A helical surface crowded with lysines, arginines and glutamates poses an awkward chemical problem. Its charged groups are comfortable in water, so a binder that covers them must offer suitable partners while also fitting the nonpolar side chains between them. The target here presents such a surface. It is a lysozyme inhibitor LprI-like N-terminal domain-containing protein from Pseudomonadaceae, and the binder is an antibody Fv. Nothing here is measured: all structures and outcomes are computed predictions.

Target sequence: MSVKFSQLLKEAEQEPGSEGKEALKNLKEAKLHWEEFRRTFCLSMSETYGSEWESANESDCRERLTKSFTSDMNHYGY

Starting design: VH: QVQLVQSGAEVKKPGASVKVSCKAFGYTRTDKDIHWVRQAPGQGLEWVGWIDPKNGGTRYAQKFQGRVTMTRDTSISTAYMELSRLRSDDTAVYYCARPQDSSLLALGSWGQGTMVTVSS VL: DIQMTQSPSSVSASVGDRVTIACQASQYLDDFVNWYQQRPGKAPQLLIYADDELESGVPSRFSGSGSGTDFTLTINSLQPEDFATYYCQQASVDYSTFGGGTKLEIK

A model of the two together, with the target as the first chain:
């Protein structure tokens, strides 16, 4: 569960002027790139350990990275 | 510079399946996802899902889970979308589309569309 | 899933007018919004990506703006070729949602 990203976006949105708009756009872009990294990384791990990997193994990889990212986001700015 | 050309119109009966193809021309070896979007007559756009042509990975809209299968044949730069157990409300133009290089999810190139008509 | 509500569903305008089309998300978006133009009988074409970036070859009279739940497409000084249907799109890696469309008609 990606709980804190919208909160960070709301904080950036409250920043006056062009700095808030730049920060908001950068955060959306960072999230997009992270989601693509998660997708390709977890797929690559499945391919590396065999083409017979079950989709559950890819799902486990995605879940672990999401939990790690969510934990990091909870500490962002603190 | 990528051109997407789709297979021709199809007429099907309820309960049948349809398989639409989307072939890329001018394609380099870049492996961008191929998205499928449909549009019922007089209606808006509806995202069906995507396939990663490199590895065959897919994501489907929840509405189509269990009825749609996307595949690809990289040797001929072609993606396929198969929709099963057709019903009359599946009548639509089906588009394939490809993200533009600077945005992973913004659909910069579109096929011409394939009309699929489902009627008794 | 996120719902994208477009308004108005249609608008009549004259050449030279300024038109604003709205798109509202059912929840705060942490994804980018894209905008498409579709002329009758044609496939959609990308106009705006990443909330406010102009696609290559799109005239500067088009602009995108907004954040959170409220997004807009603005067309300044309408031209005859701008009479078409416009769609917003929320897009994530796992799913995508289009707005219902706004048909822009000549007055």
């Amino acid at each position: 569960m990606s709980v804190k990203f919208s909160q960070l976006l709301k904080e950036a949105e409250q920043e006056p002027g062009s700095e808030g708009k730049e920060a908001l756009k950068n955060l959306k872009e960072a999230k997009l790139h992270w989601e693509e990294f998660r997708r390709t990384f977890c797929l690559s791990m499945s391919e590396t350990y065999g083409s017979e990997w079950e989709s559950a193994n890819e799902s486990d990889c995605r879940e672990r990275l999401t939990k790690s990212f969510t934990s990091d986001m909870n500490h962002y700015g603190y | 510079q990528v051109q997407l050309v789709q297979s021709g119109a199809e007429v099907k009966k309820p309960g049948a399946s349809v398989k639409v193809s989307c072939k890329a021309f001018g394609y380099t070896r870049t492996d961008k996802d191929i998205h499928w979007v449909r549009q019922a007559p007089g209606q808006g756009l509806e995202w069906v899902g995507w396939i990663d042509p490199k590895n065959g990975g897919t994501r489907y809209a929840q509405k189509f889970q269990g009825r749609v299968t996307m595949t690809r044949d990289t040797s001929i730069s072609t993606a396929y979308m198969e929709l099963s157990r057709l019903r009359s409300d599946d009548t639509a133009v089906y588009y394939c589309a490809r993200p533009q290089d600077s945005s992973l999810l913004a659909l910069g190139s579109w096929g011409q569309g394939t009309m699929v008509t489902v009627s008794s | 899933d996120i719902q994208m509500t477009q308004s108005p569903s249609s608008v009549s305008a004259s050449v030279g007018d300024r038109v604003t089309i709205a798109c509202q998300a059912s929840q705060y978006l942490d994804d980018f919004v894209n905008w498409y133009q579709q002329r009758p009988g044609k496939a959609p074409q990308l106009l705006i990506y990443a909330d406010d970036e102009l696609e290559s070859g799109v005239p500067s009279r088009f602009s995108g703006s907004g954040s959170g739940t409220d997004f807009t497409l603005t067309i300044n000084s309408l031209q005859p070729e701008d009479f078409a249907t416009y769609y917003c799109q929320q897009a994530s890696v796992d799913y995508s949602t289009f707005g219902g469309g706004t048909k822009l008609e000549i007055k």

Binder residues carry the prefix HC or LC for heavy or light chain, and unprefixed residues belong to the target. Numbering runs sequentially along each chain and follows no antibody scheme. Each variant is built on, and compared with, the best design so far, called the incumbent.

The combination of HC R59L and LC D52L is predicted to be strongly unfavorable for binding. HC R59 sits near the like charge of target R62, while LC D52 forms a salt bridge with K25. The leucines remove both a possible repulsion and an attraction, but the variant cannot be placed reliably on the target, and neither mutation can be blamed alone.

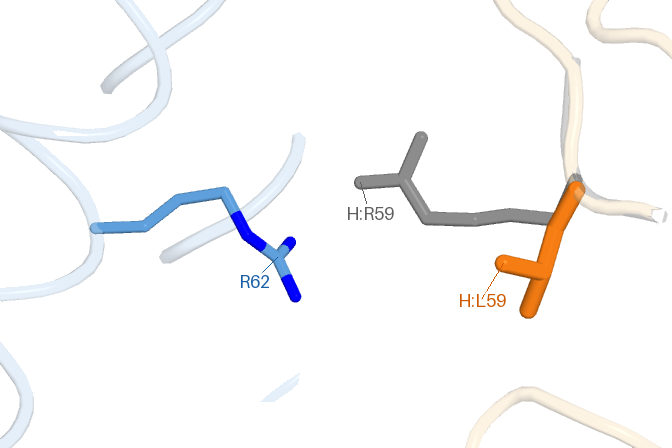
HC R59L near target R62, overlaid on the earlier design's pose, with the old side chain gray, the new one orange and the target blue. Only one of the repeated predictions is pictured each time, with dashes for its possible hydrogen bonds; the text counts only contacts that most of the models share.

Upon mutations LC D31G and LC D51G, the complex is expected to form far less readily. In the incumbent, LC D31 pairs with target K31 and makes a backbone hydrogen bond to K28, though it also lies near the acidic E35. LC D51 pairs with K28. No dependable binding mode remains, plausibly because the glycines remove these salt bridges and loosen the loops.

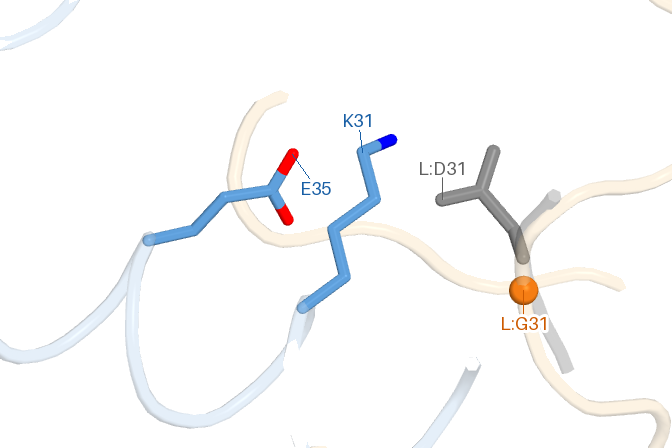
LC D31G beside target K31 and E35.

The LC L29V variant is predicted to bind about as well as the incumbent. Leucine and valine alike only graze target L9 and K28, so shortening this CDR-L1 side chain seems to matter little. The leucine stays.

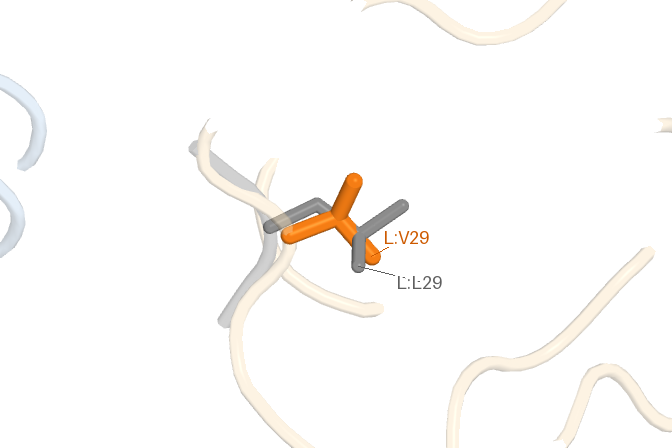
The site of LC L29V, with no target residue close enough to be drawn.

With LC F32R, modelled binding deteriorates sharply relative to the incumbent. The phenylalanine rests against target K25, K28 and E29, whose side chains offer nonpolar stems beneath their charged tips. Arginine would replace that ring with a positive charge beside two lysines, which may explain why the variant finds no convincing position.

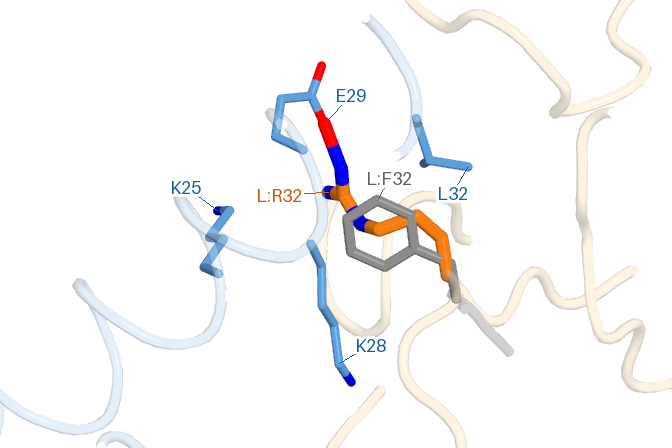
LC F32R among target K25, K28, E29 and L32.

The computed effect of HC W50Y with HC R59E on binding is severely detrimental. HC W50 lays its broad ring against target R39, and tyrosine offers less surface. Glutamate might seem a better neighbor for R62 than arginine, yet the complex loses any well-defined arrangement. Both variants that replace HC R59 fare badly, but each carries another mutation, leaving the arginine's role unresolved.

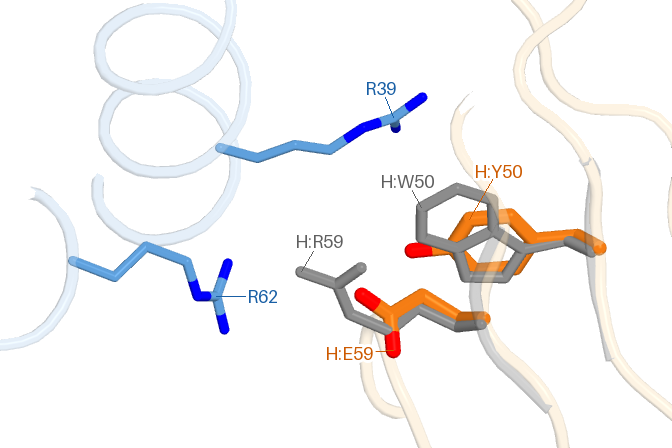
HC W50Y and HC R59E with target R39 and R62, overlaid on the earlier design's pose.

The binder bearing LC F32W is predicted to stick about as well as the incumbent. Tryptophan keeps the packing against target K25, K28 and E29 and adds a hydrogen bond to E29, while LC E53 stops packing against K25. The gain and loss may offset each other. Either ring appears to suit the position, and phenylalanine is retained.

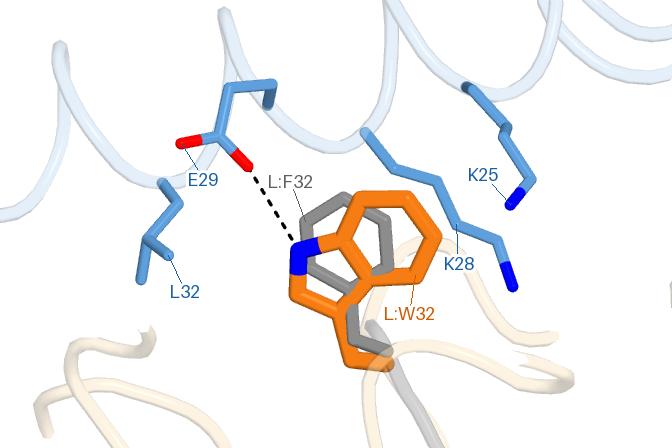
LC F32W among target K25, K28, E29 and L32.

HC N55F is predicted to be neutral for binding. This CDR-H2 asparagine only brushes target L43 and E47, whereas phenylalanine settles against L43 and S44. The added contact brings no clear benefit, for reasons that are not apparent, and the mutation is set aside.

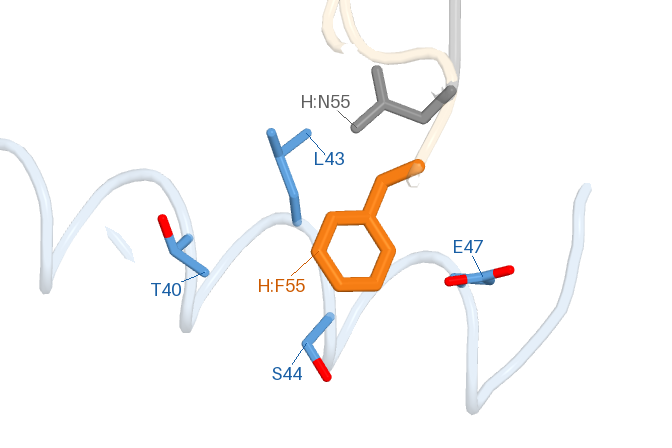
HC N55F facing target T40, L43, S44 and E47.

Upon mutation HC D52Y, the modelled complex forms about as readily as before. The aspartate's salt bridge with target R39 gives way to tyrosine packing against R39 and T40. A negative charge thus seems dispensable here, perhaps because HC D33 also pairs with R39. The starting design remains the incumbent.

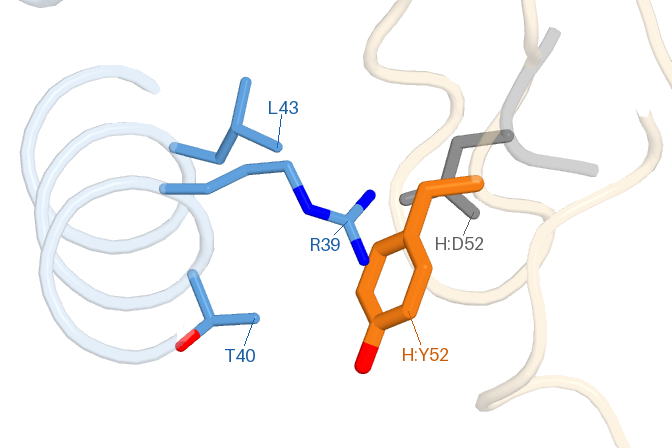
HC D52Y beside target R39, T40 and L43.

The variant with HC D52L and LC D30T is expected to bind more avidly than the incumbent. HC L52 gives up the salt bridge with target R39 and makes only glancing contact with R39, T40 and L43, while HC L104 loses its packing against E36. On the light chain, aspartate's salt bridge and backbone hydrogen bond to K31 disappear, but LC T30 still packs against that lysine, hydrogen bonds to it and also reaches F5 and L9.

Threonine has both a hydroxyl and a methyl group, which plausibly suits a spot where a lysine borders nonpolar residues. Neither mutation is tested alone, however, so the gain belongs to the pair, and both are carried forward.

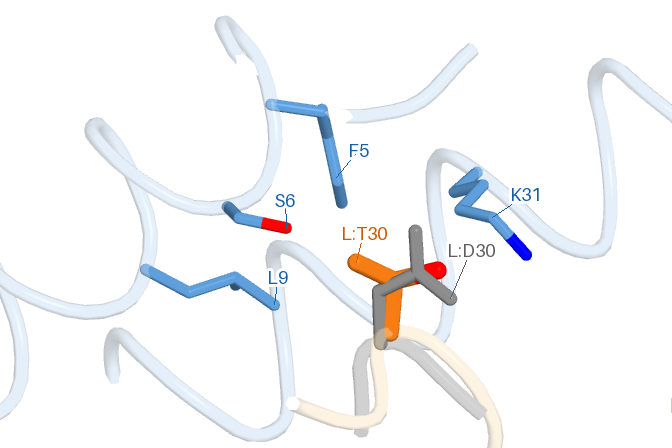
LC D30T with target F5, S6, L9 and K31.

With LC D52Q, predicted binding persists essentially unchanged. In the new incumbent this aspartate forms salt bridges with target K21 and K25, whereas glutamine makes no lasting contact. Such ion pairs may earn little more than they cost in lost hydration. The aspartate is kept.

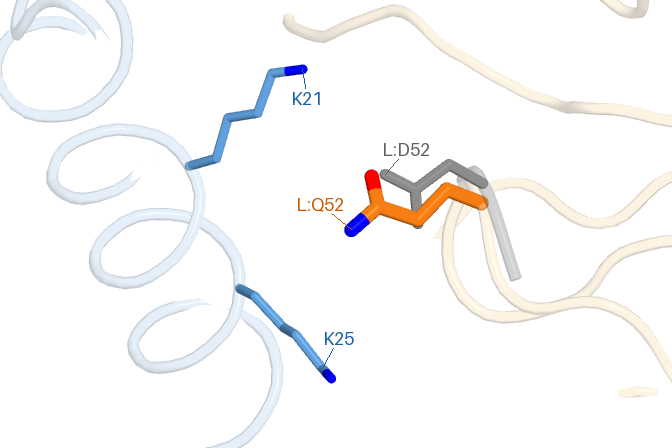
LC D52Q near target K21 and K25.

The modelled effect of HC D33T with LC Y28K on binding is highly detrimental. HC D33 supplies the remaining salt bridge to target R39, and LC Y28 lies across L9, K10 and E13, hydrogen bonding to the glutamate. With both replaced, the binder has no reliable placement, and this variant alone cannot apportion the damage.

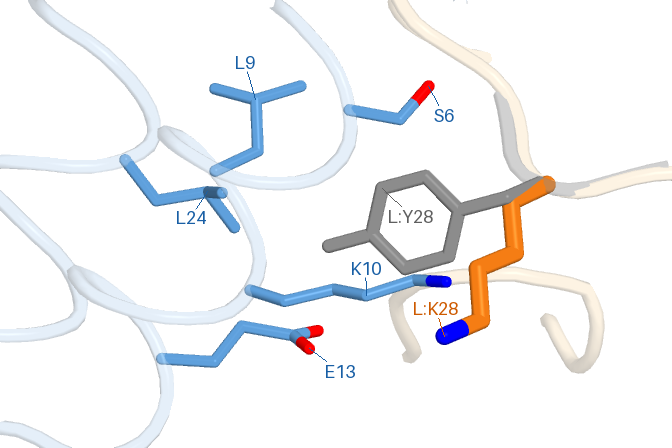
LC Y28K with target S6, L9, K10, E13 and L24, overlaid on the earlier design's pose.

The binder bearing LC V93K is expected to stick far worse than the incumbent. The CDR-L3 valine fits against target E35 and R39. Lysine gains a salt bridge with E36 but brings its positive charge close to R39. Repulsion and the loss of compact packing probably outweigh the new pair, a reminder to check every neighbor of an added charge.

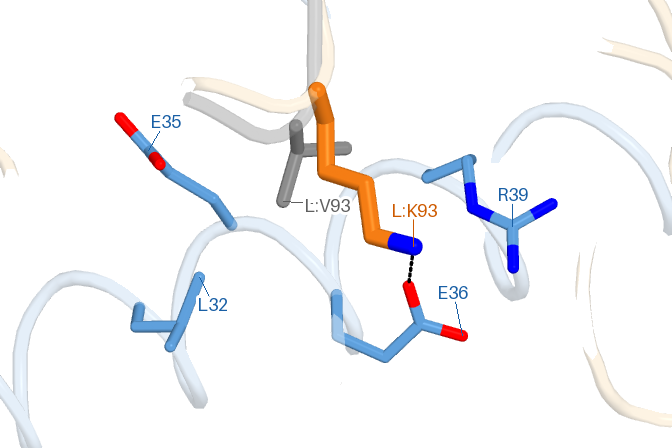
LC V93K among target L32, E35, E36 and R39.

LC Y28K on its own is predicted to be strongly unfavorable for binding. Lysine could in principle pair with target E13, but no trustworthy complex emerges. Likely causes are the loss of the ring against L9 and K10, the loss of its hydrogen bond, and a new positive charge near K10. This mutation suffices to explain the result of its pairing with HC D33T, whose own effect remains unknown.

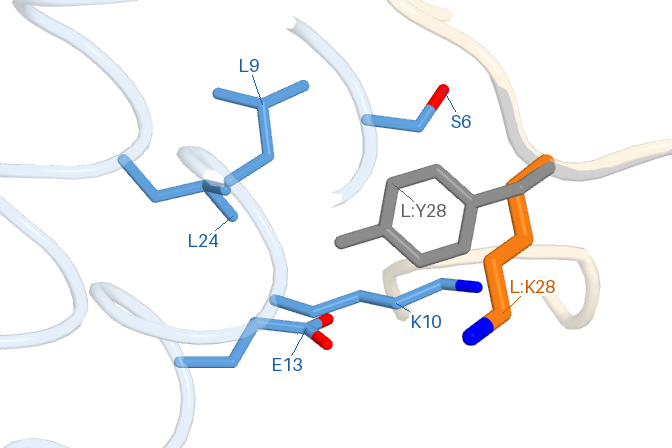
LC Y28K laid onto the earlier design's pose, beside target S6, L9, K10, E13 and L24.

Upon mutation HC N55Y, the complex is predicted to form more readily. In the incumbent, the asparagine packs only against target L43. Tyrosine covers T40, L43 and S44, and this broader footprint probably accounts for the gain, even though LC T30 loses its hydrogen bond to K31. This variant becomes the incumbent.

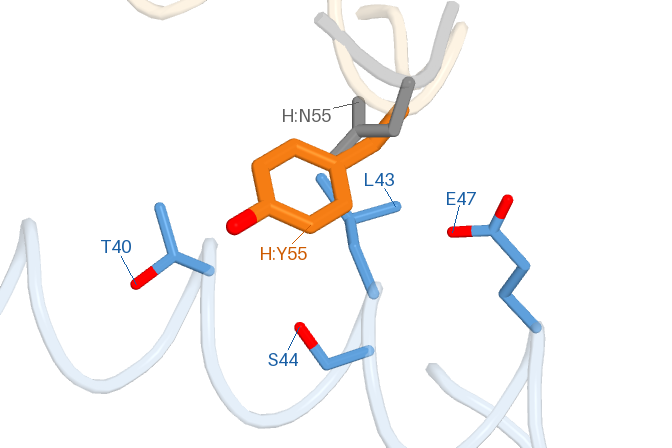
HC N55Y facing target T40, L43, S44 and E47.

The HC L105V variant is expected to bind more avidly than the incumbent. Both side chains rest on target L32, so the visible differences lie elsewhere: neighboring HC L104 gains contact with H33, and LC T30 now hydrogen bonds to K31, including through the backbone. The smaller residue in CDR-H3 may let the whole Fv seat more comfortably. The mutation is kept.

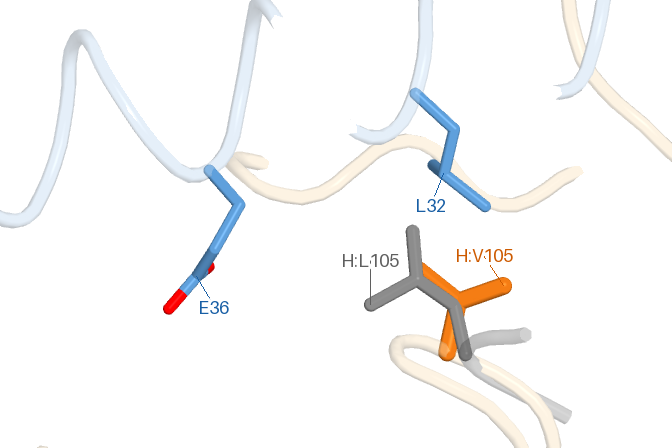
HC L105V beside target L32 and E36.

With HC Y55F, computed binding stays about level with the incumbent. Removing the hydroxyl loses the contact with target T40, while the ring remains against L43 and S44. The hydroxyl therefore seems unnecessary in this design. Yet phenylalanine offers no clear gain over asparagine in the starting design, so the ring's value may depend on the surrounding mutations. Tyrosine stays.

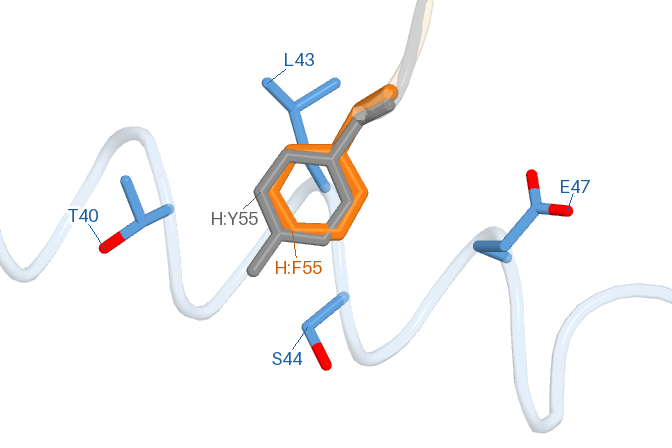
HC Y55F facing target T40, L43, S44 and E47.

The best design overall carries HC D52L, HC N55Y, HC L105V and LC D30T. It is predicted to bind far better than the start, with a confidently modelled interface.

Final design: VH: QVQLVQSGAEVKKPGASVKVSCKAFGYTRTDKDIHWVRQAPGQGLEWVGWILPKYGGTRYAQKFQGRVTMTRDTSISTAYMELSRLRSDDTAVYYCARPQDSSLVALGSWGQGTMVTVSS VL: DIQMTQSPSSVSASVGDRVTIACQASQYLTDFVNWYQQRPGKAPQLLIYADDELESGVPSRFSGSGSGTDFTLTINSLQPEDFATYYCQQASVDYSTFGGGTKLEIK

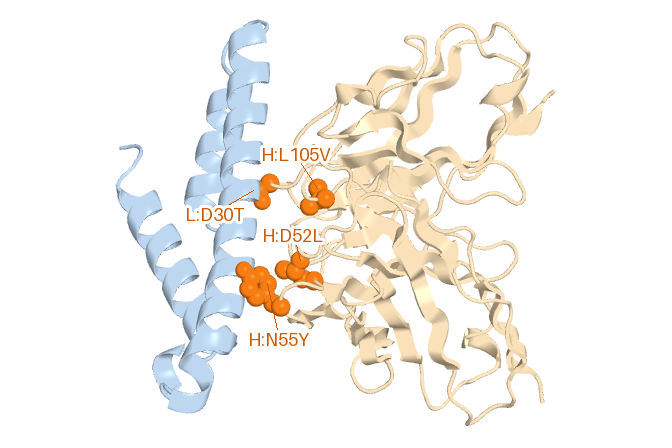
The whole final complex, with the target pale blue, the binder pale orange and the side chains that differ from the start as orange spheres.

Against this target, the predictions favor aromatic and compact side chains laid along the helices, with acidic residues facing the basic ones. The clearest preferences are tyrosine at LC 28 against target L9, K10 and E13, phenylalanine or tryptophan at LC 32 against K25, K28 and E29, and valine over lysine at LC 93 beside R39. They also favor valine at HC 105 on L32, threonine at LC 30 together with leucine at HC 52, and, in that setting, an aromatic ring at HC 55 over L43 and S44.

Among the acidic residues, LC D31 and LC D51 appear worth preserving as a pair opposite K31 and K28, whereas the charges at HC 52 and LC 52 are replaceable. HC D33 and HC W50 on R39, and LC D94 on R38 and R62, complete the modelled interface, though none is tested alone. The predictions argue against putting positive charge at LC 28, LC 32 or LC 93, all of which lie beside basic target residues, and they give no support for replacing HC R59 merely because it sits near a like charge.